Q: The target is a bacterial cupin domain-containing protein, and the starting design is an 80-residue minibinder.

Target sequence: MTEHSADEYTTLDGSRVLELIRPEREGSRNLSLARAVIDAGRSTIRHRHRASEEVYYVLAGEGALEIGGAIEPVAPGDARLIPPGVEHRVTAIGAQPLVILCACSPPYRHDDTELTEPVRT

Starting design: QREFSEEELEQLLEAYLRRFFSPAKVRAILGTGEGAIERALRRLERLERTRRDRRRLRRSVRFAEALLHHLQAQRRRRAQ

The two are predicted to dock like this:
Amino acid sequence: MTEHSADEYTTLDGSRVLELIRPEREGSRNLSLARAVIDAGRSTIRHRHRASEEVYYVLAGEGALEIGGAIEPVAPGDARLIPPGVEHRVTAIGAQPLVILCACSPPYRHDDTELTEPVRT
Amino acid sequence: QREFSEEELEQLLEAYLRRFFSPAKVRAILGTGEGAIERALRRLERLERTRRDRRRLRRSVRFAEALLHHLQAQRRRRAQ
Repeated sequence: MTEHSADEYTTLDGSRVLELIRPEREGSRNLSLARAVIDAGRSTIRHRHRASEEVYYVLAGEGALEIGGAIEPVAPGDARLIPPGVEHRVTAIGAQPLVILCACSPPYRHDDTELTEPVRT
Repeated sequence: QREFSEEELEQLLEAYLRRFFSPAKVRAILGTGEGAIERALRRLERLERTRRDRRRLRRSVRFAEALLHHLQAQRRRRAQ
């Protein structure tokens, strides 16, 4: 496994995202798929998608997933559904990065995504 | 690094334990306190040697132990 792919990018929260399936490249109609890596001890920025539902499937590592007002542990093999409009944030817990697949339907779009906490420096 | 509140850590531990124990047993473990949680995790760790999914179970027990450690640290800080 290579450490980096040419298509991987780093987000504002430091997580690394590789888009795997998207309409404009692979021609999907109803979904998108990405792989995200959150370094140990880091969190994504809390956000929501207005139209899309999202599935997180955990490939490696462990974490805490906040969905709405609830918080749940996640570990390899777990799948979690995040309904449209619901705030969520995931934190990598333990010594290893959290690696997740993120599926969105309708396909992920930046203009469908709203950050719900300040971006801090 | 995100810090979890005592309440959040308790919720995470409860959700973890419910994967392995009945609701009544989880209530009993949590109601008894941190020592009972530790004993429950040790029991799960011993069971790993007899299960086909033992590597997954071992990783999950280590994760739950980290949650318990954080909860204990938060409680010590509050007591000061």

How does this binder sit on the target?

A: It has no reliable placement, so no contacts can be assigned to it. All structures and effects on binding here are computed rather than measured, and may be mistaken. Each round alters the working design, meaning the best one so far.

Q: What does Arg2→Asp do to the binder?

A: Predicted affinity decreases. The substitution reverses a charge in the binder's N-terminal loop, but neither version settles on the target, so contacts cannot explain the loss.

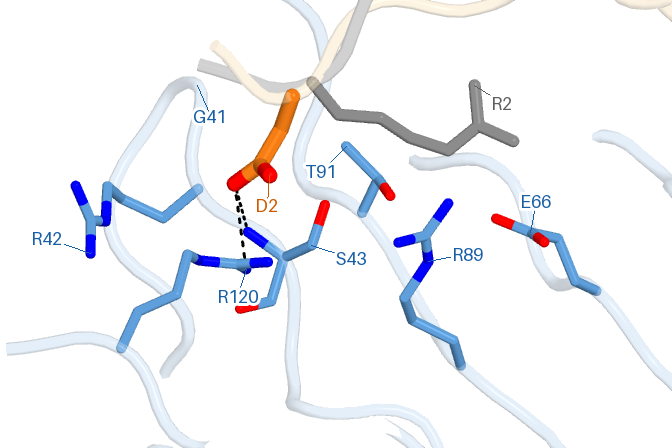
Arg2→Asp is shown with the old side chain in gray, the new one in orange, and target residues, including Glu66, Arg89 and Thr91, in blue. Each close-up shows one of several predicted models, with close polar atoms joined by dashes; the text counts only contacts that most of the models share.

Q: And Phe4→Leu, in the same loop?

A: It also decreases predicted affinity. An aromatic ring gives way to a smaller, branched hydrophobic group, and the binder's position remains uncertain.

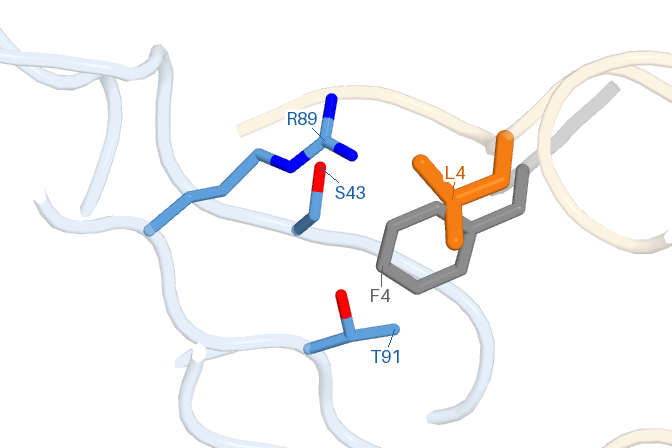
Phe4→Leu appears near target Ser43, Arg89 and Thr91, with the old binder laid onto the new pose.

Q: How about Arg2→Glu?

A: Predicted affinity decreases again. Glutamate reaches further than aspartate but yields no clear placement either. Together, the two results suggest that negative charge is unwelcome here.

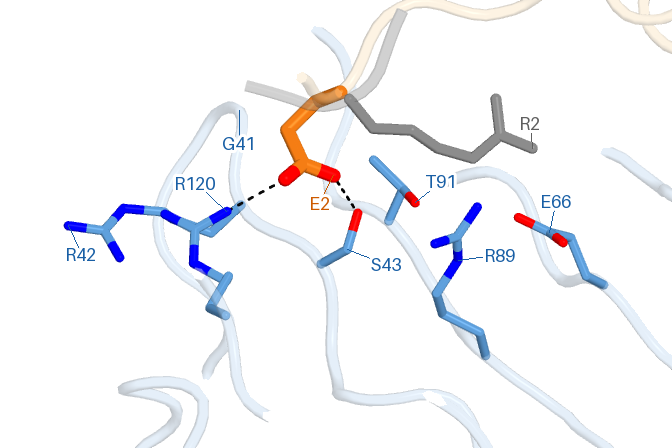
Arg2→Glu is drawn with target residues including Arg42, Glu66 and Arg89.

Q: What comes of pairing Gln1→Thr with Leu12→Arg?

A: The pair decreases predicted affinity. It shortens the first side chain and puts a charge at a hydrophobic position in helix 1. With no dependable pose, there are no contacts to account for the result.

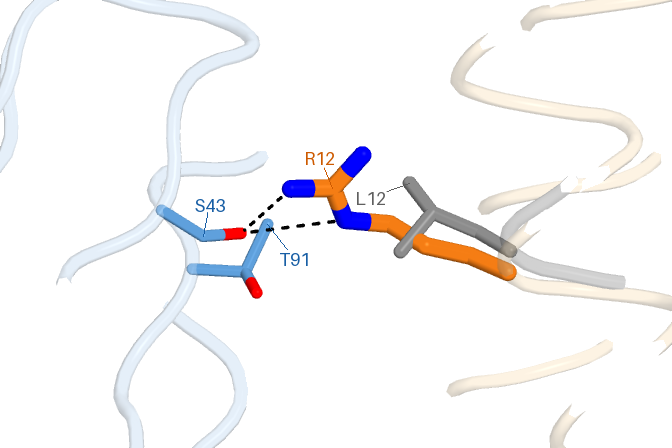
Leu12→Arg appears with target Ser43 and Thr91, the old binder overlaid on the new pose.

Q: And Leu12→Val with Arg59→Asn?

A: Predicted affinity decreases, so the starting sequence remains the working design. Helix 1 gets a smaller side chain and helix 4 loses a charge. Both new residues generally suit helices less well, a possible reason, though the binder still has no settled position.

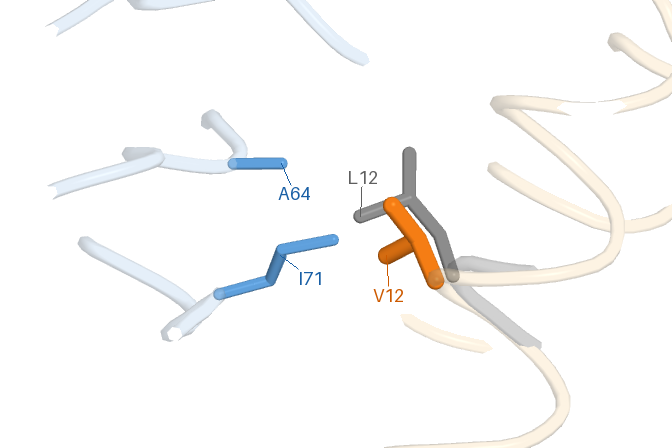
Leu12→Val is shown beside target Ala64 and Ile71, the old binder superimposed on the new pose.

Q: What happens with Ala40→Gly and His69→Tyr?

A: Predicted affinity increases greatly, and the binder now adopts a well-defined pose. Its Tyr69, in helix 4, lies against Gly94 and Ala95 in a target loop, whose small residues leave room for a broad ring. Gly40, in binder helix 3, makes no lasting contact. That makes the tyrosine easier to explain, but the round does not separate the two effects. Both enter the working design.

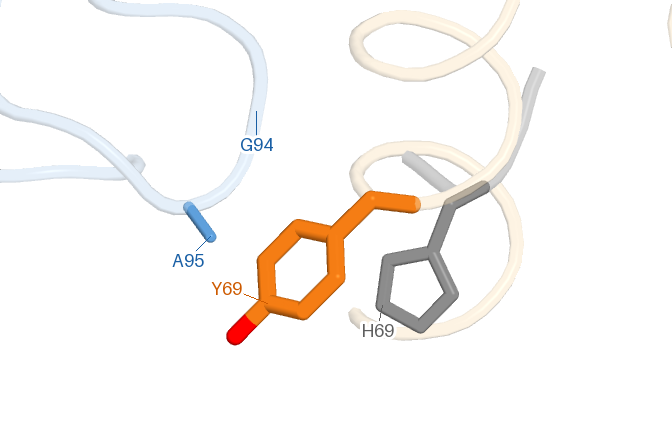
His69→Tyr is shown with target Gly94 and Ala95, the old binder laid onto the new pose.

Q: From there, what about Ile37→Glu with His70→Leu?

A: There is a large decrease in predicted affinity, and the defined pose is lost. His70, in helix 4, rests against target Ile93 in the working design, and leucine removes its polar ring. Ile37, in helix 3, has no regular target partner, so a charge there might disturb the binder's own fold. Either could be responsible.

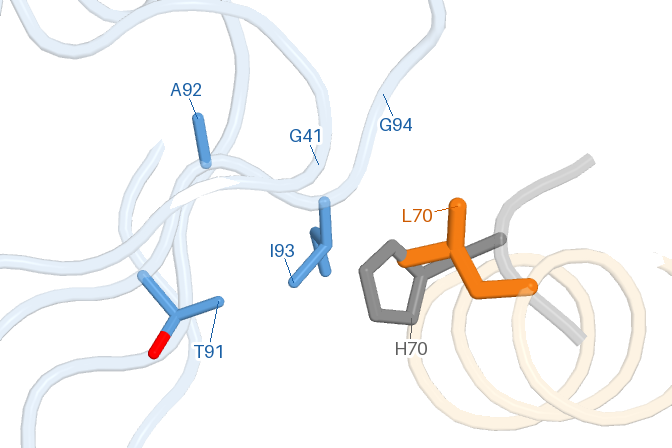
His70→Leu is drawn with target residues including Gly41, Ile93 and Gly94.

Q: How do Gln1→Lys and Leu12→Ala fare?

A: Predicted affinity decreases sharply, and placement becomes unreliable. Before the change, Gln1 hydrogen-bonds to the backbone of target Gly41, while Leu12 nestles among target Ala64, Ile71, Glu72 and Pro73. Alanine is probably too short to cover that largely hydrophobic patch, although the lysine may contribute.

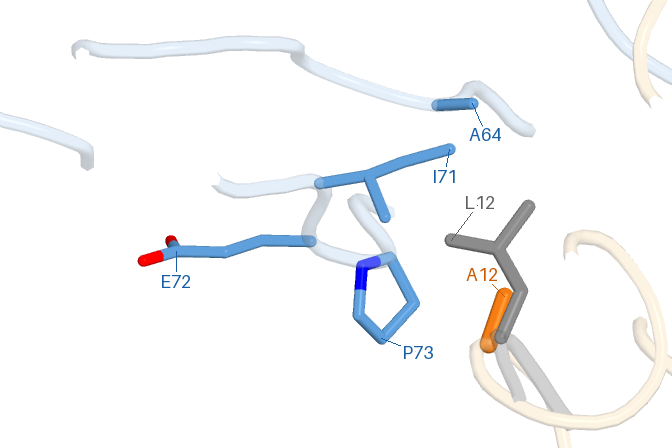
Leu12→Ala appears with target Ala64, Ile71, Glu72 and Pro73, the variant laid onto the earlier pose.

Q: What about Arg2→Gln together with Tyr16→Lys?

A: Together they decrease predicted affinity. Arg2 forms a salt bridge with target Glu66 and lies along target Arg89 despite their like charges. Gln2 instead makes a backbone-to-backbone hydrogen bond with target Gly41 and touches Ser43 and Thr91, while binder Gln1 also leans on that glycine. In helix 1, Tyr16 covers target Pro73 and Ala75, but lysine keeps only Pro73. The new contacts apparently do not repay those lost.

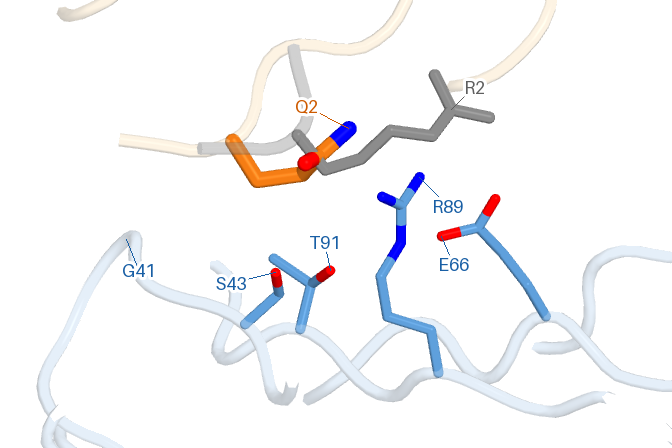
Arg2→Gln is shown with target Gly41, Ser43, Glu66, Arg89 and Thr91.

Q: And Leu12→Arg by itself?

A: Predicted affinity decreases greatly. Leucine's fit against target Ala64, Ile71, Glu72 and Pro73 gives way to no clear pose at all. This round isolates the position, and suggests that the patch needs a hydrophobic partner and cannot readily bury a long, charged side chain.

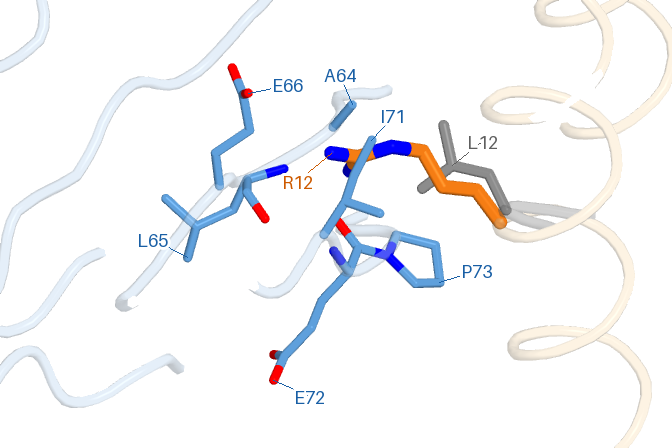
Leu12→Arg is overlaid on the earlier pose, near target residues including Ala64, Ile71 and Pro73.

Q: What does Glu48→Ala do?

A: It increases predicted affinity and joins the working design. The substitution removes a negative charge from a binder loop. Neither residue consistently touches the target, so the contacts do not explain the gain.

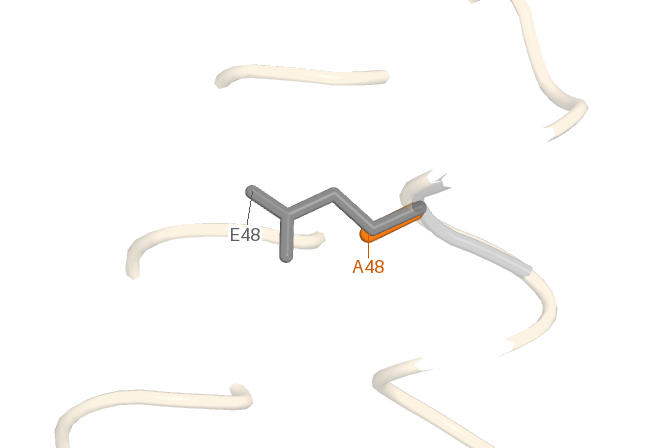
Glu48→Ala is shown with no target residue near enough to draw.

Q: What of Arg2→Gln combined with Ala66→Leu?

A: A large decrease in predicted affinity follows, with no trustworthy pose. Arg2 gives up its salt bridge to target Glu66. Binder Ala66, in helix 4, sits against target Glu62 and Ile93, its backbone hydrogen-bonded to that of Gly94. Branched leucine may fit poorly there, but its effect is mixed with the glutamine's.

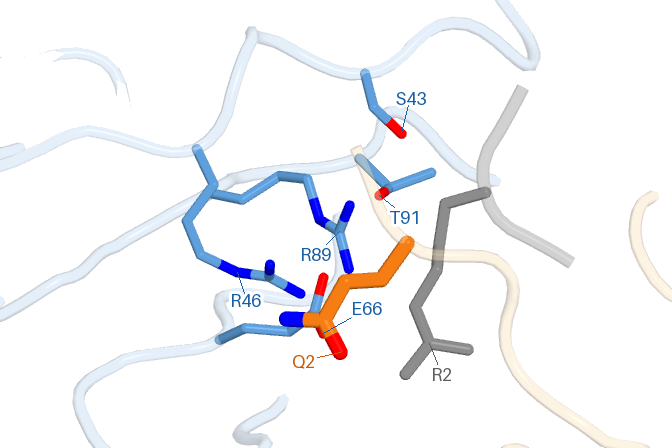
Arg2→Gln is laid onto the earlier pose, with target residues including Glu66 and Arg89.

Q: Then what does Arg2→Gln do alone?

A: Predicted affinity decreases, though less severely. Gln2 bonds backbone to backbone with target Gly41 and touches Thr91, and binder Arg62 gains a salt bridge to target Glu62. Arginine's contacts with target Glu66 and Arg89 seem to be worth more. Because the pose survives, Ala66→Leu probably adds to the damage in the previous round.

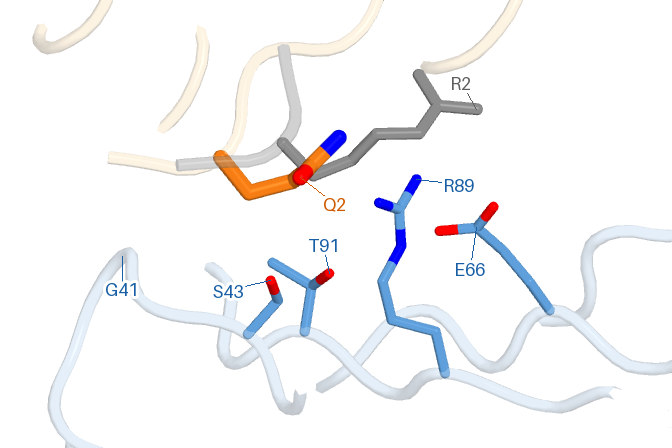
Arg2→Gln appears among target Gly41, Ser43, Glu66, Arg89 and Thr91.

Q: How about Ser60→Pro and Val61→Ile?

A: Predicted affinity increases, and both are carried forward. These helix 4 positions have no persistent target contact before or after, yet the interface adjusts. Binder Phe4 reaches target Ile93, Arg62 forms a salt bridge with target Glu62, and His70 hydrogen-bonds to the backbone of target Gly94. Meanwhile, binder Phe63 leaves target Ile93, and Ala66 loses its backbone bond to target Gly94. Proline's rigidity or isoleucine's extra bulk may reseat the helix.

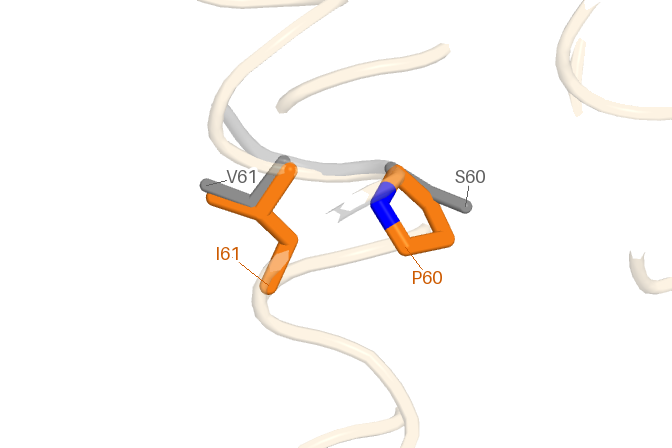
Ser60→Pro and Val61→Ile are shown with no target residue close enough to include.

Q: What is the effect of His70→Gln?

A: Predicted affinity is about the same, so the working design keeps histidine. Glutamine loses touch with target Gly41 but preserves the contact with Ile93 and the hydrogen bond to the Gly94 backbone. Another polar side chain can apparently do this job.

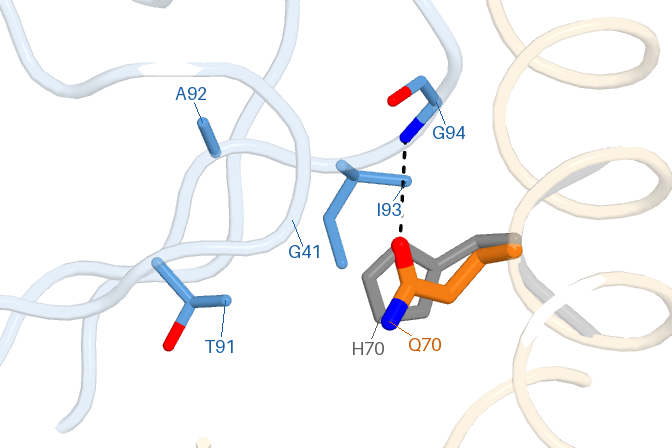
His70→Gln is shown with target residues including Gly41, Ile93 and Gly94.

Q: And Phe4→Leu with Arg19→Lys?

A: Predicted affinity decreases steeply, and the binder shifts. Phe4 spans target Ala64, Ile71, Thr91 and Ile93, whereas leucine meets Ser43 and Thr91. Arg19, in helix 1, hydrogen-bonds to the backbone of target Pro73 and forms a salt bridge with Asp78, despite target Arg80 nearby. Lysine pairs with target Glu72 instead.

Elsewhere, binder Gln1 moves onto target Gly14 and Ser15, Arg2 loses target Glu66 and Arg89, and Leu12 loses target Ala64. Both substitutions look conservative, but the ring, the arginine's branched charged group, or both may be holding the pose.

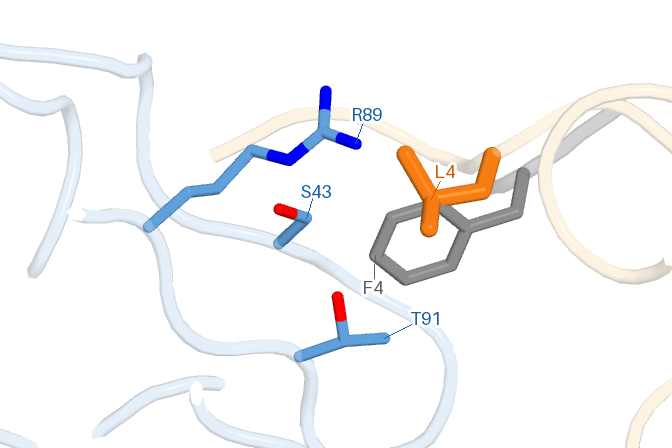
Phe4→Leu appears with target Ser43, Arg89 and Thr91, the old binder overlaid on the new pose.

Q: What happens with Arg19→Tyr and Ala66→Leu?

A: This pair greatly decreases predicted affinity and leaves the placement unresolved. Tyrosine cannot replace Arg19's salt bridge to target Asp78, and leucine may crowd the spot where alanine meets target Glu62 and Ile93. Their shares of the loss are unknown.

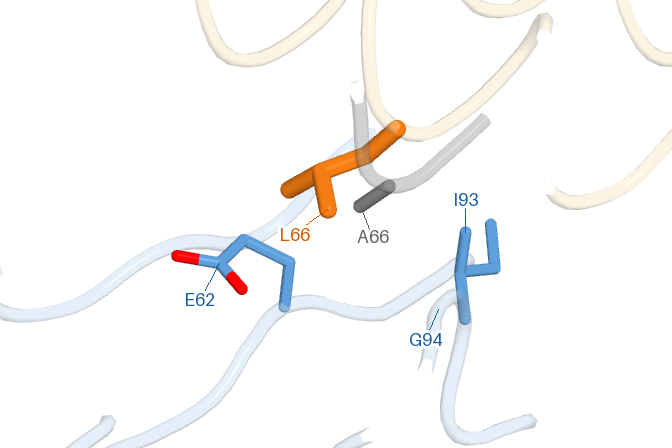
Ala66→Leu is drawn with target Glu62, Ile93 and Gly94.

Q: How do Arg59→Asn and Tyr69→Phe compare?

A: Predicted affinity hardly changes, and neither is adopted. Phenylalanine covers target Gly94 and Ala95 as tyrosine does, suggesting that the hydroxyl is dispensable. Arg59 only grazes target Pro76, and asparagine finds no regular partner. Binder Arg62 also stops resting against target Glu62.

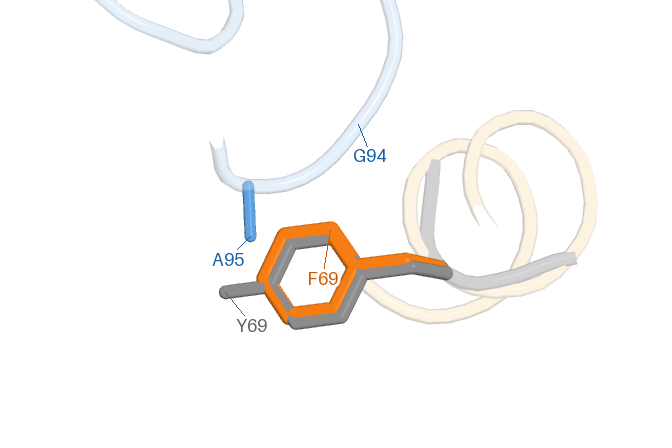
Tyr69→Phe is shown beside target Gly94 and Ala95.

Q: And Ala66→Glu?

A: Predicted affinity stays roughly level, so alanine remains. Where alanine touches target Glu62 and Ile93, glutamate lies against Gly94 and hydrogen-bonds to the Ala95 backbone. It also brings a like charge near target Glu62, which loses its close fit with binder Arg62. Gains and costs may cancel, and size alone evidently does not rule out a residue here.

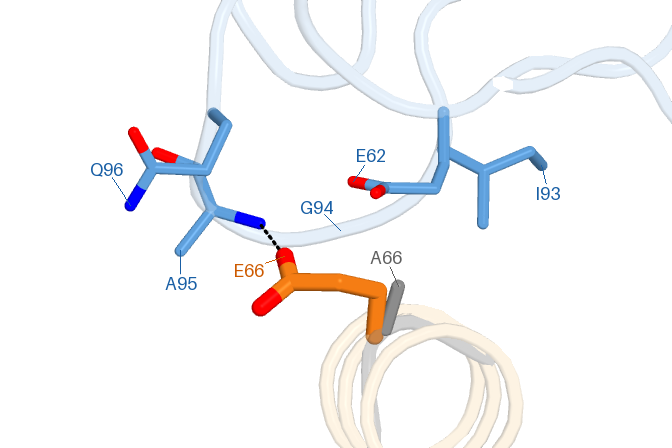
Ala66→Glu appears with target residues including Glu62, Gly94 and Ala95.

Q: Which design comes out best overall?

A: The one carrying Ala40→Gly, Glu48→Ala, Ser60→Pro, Val61→Ile and His69→Tyr. Its predicted affinity increases greatly over the start, and its interface is modelled with confidence.

Final design: QREFSEEELEQLLEAYLRRFFSPAKVRAILGTGEGAIERGLRRLERLARTRRDRRRLRRPIRFAEALLYHLQAQRRRRAQ

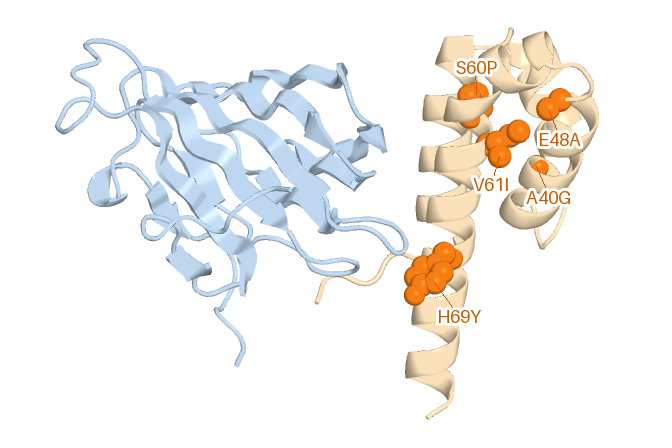
The whole final complex shows the target in pale blue and the binder in pale orange, with side chains that differ from the start as orange spheres.

Q: So what does this target want from a binder?

A: The predictions favor hydrophobic cover over target Ala64, Ile71, Pro73 and Ile93. Binder Leu12 has the clearest support, with Phe4 and Tyr16 adding aromatic surface. Around that patch, they favor arginine at binder position 2, facing target Glu66, and probably at 19, facing target Asp78. The target loop from Ile93 to Ala95 suits an aromatic ring at binder position 69, a hydrogen-bonding histidine or glutamine at 70, and alanine or glutamate at 66.

On the binder, they disfavor arginine at 12 and the loss of Arg2. Shrinking Leu12, replacing Arg19, or putting leucine at 4, 66 or 70 also looks risky, though that evidence comes mostly from paired substitutions. Positions away from the interface deserve attention too, since substitutions there can increase predicted affinity without directly engaging the target.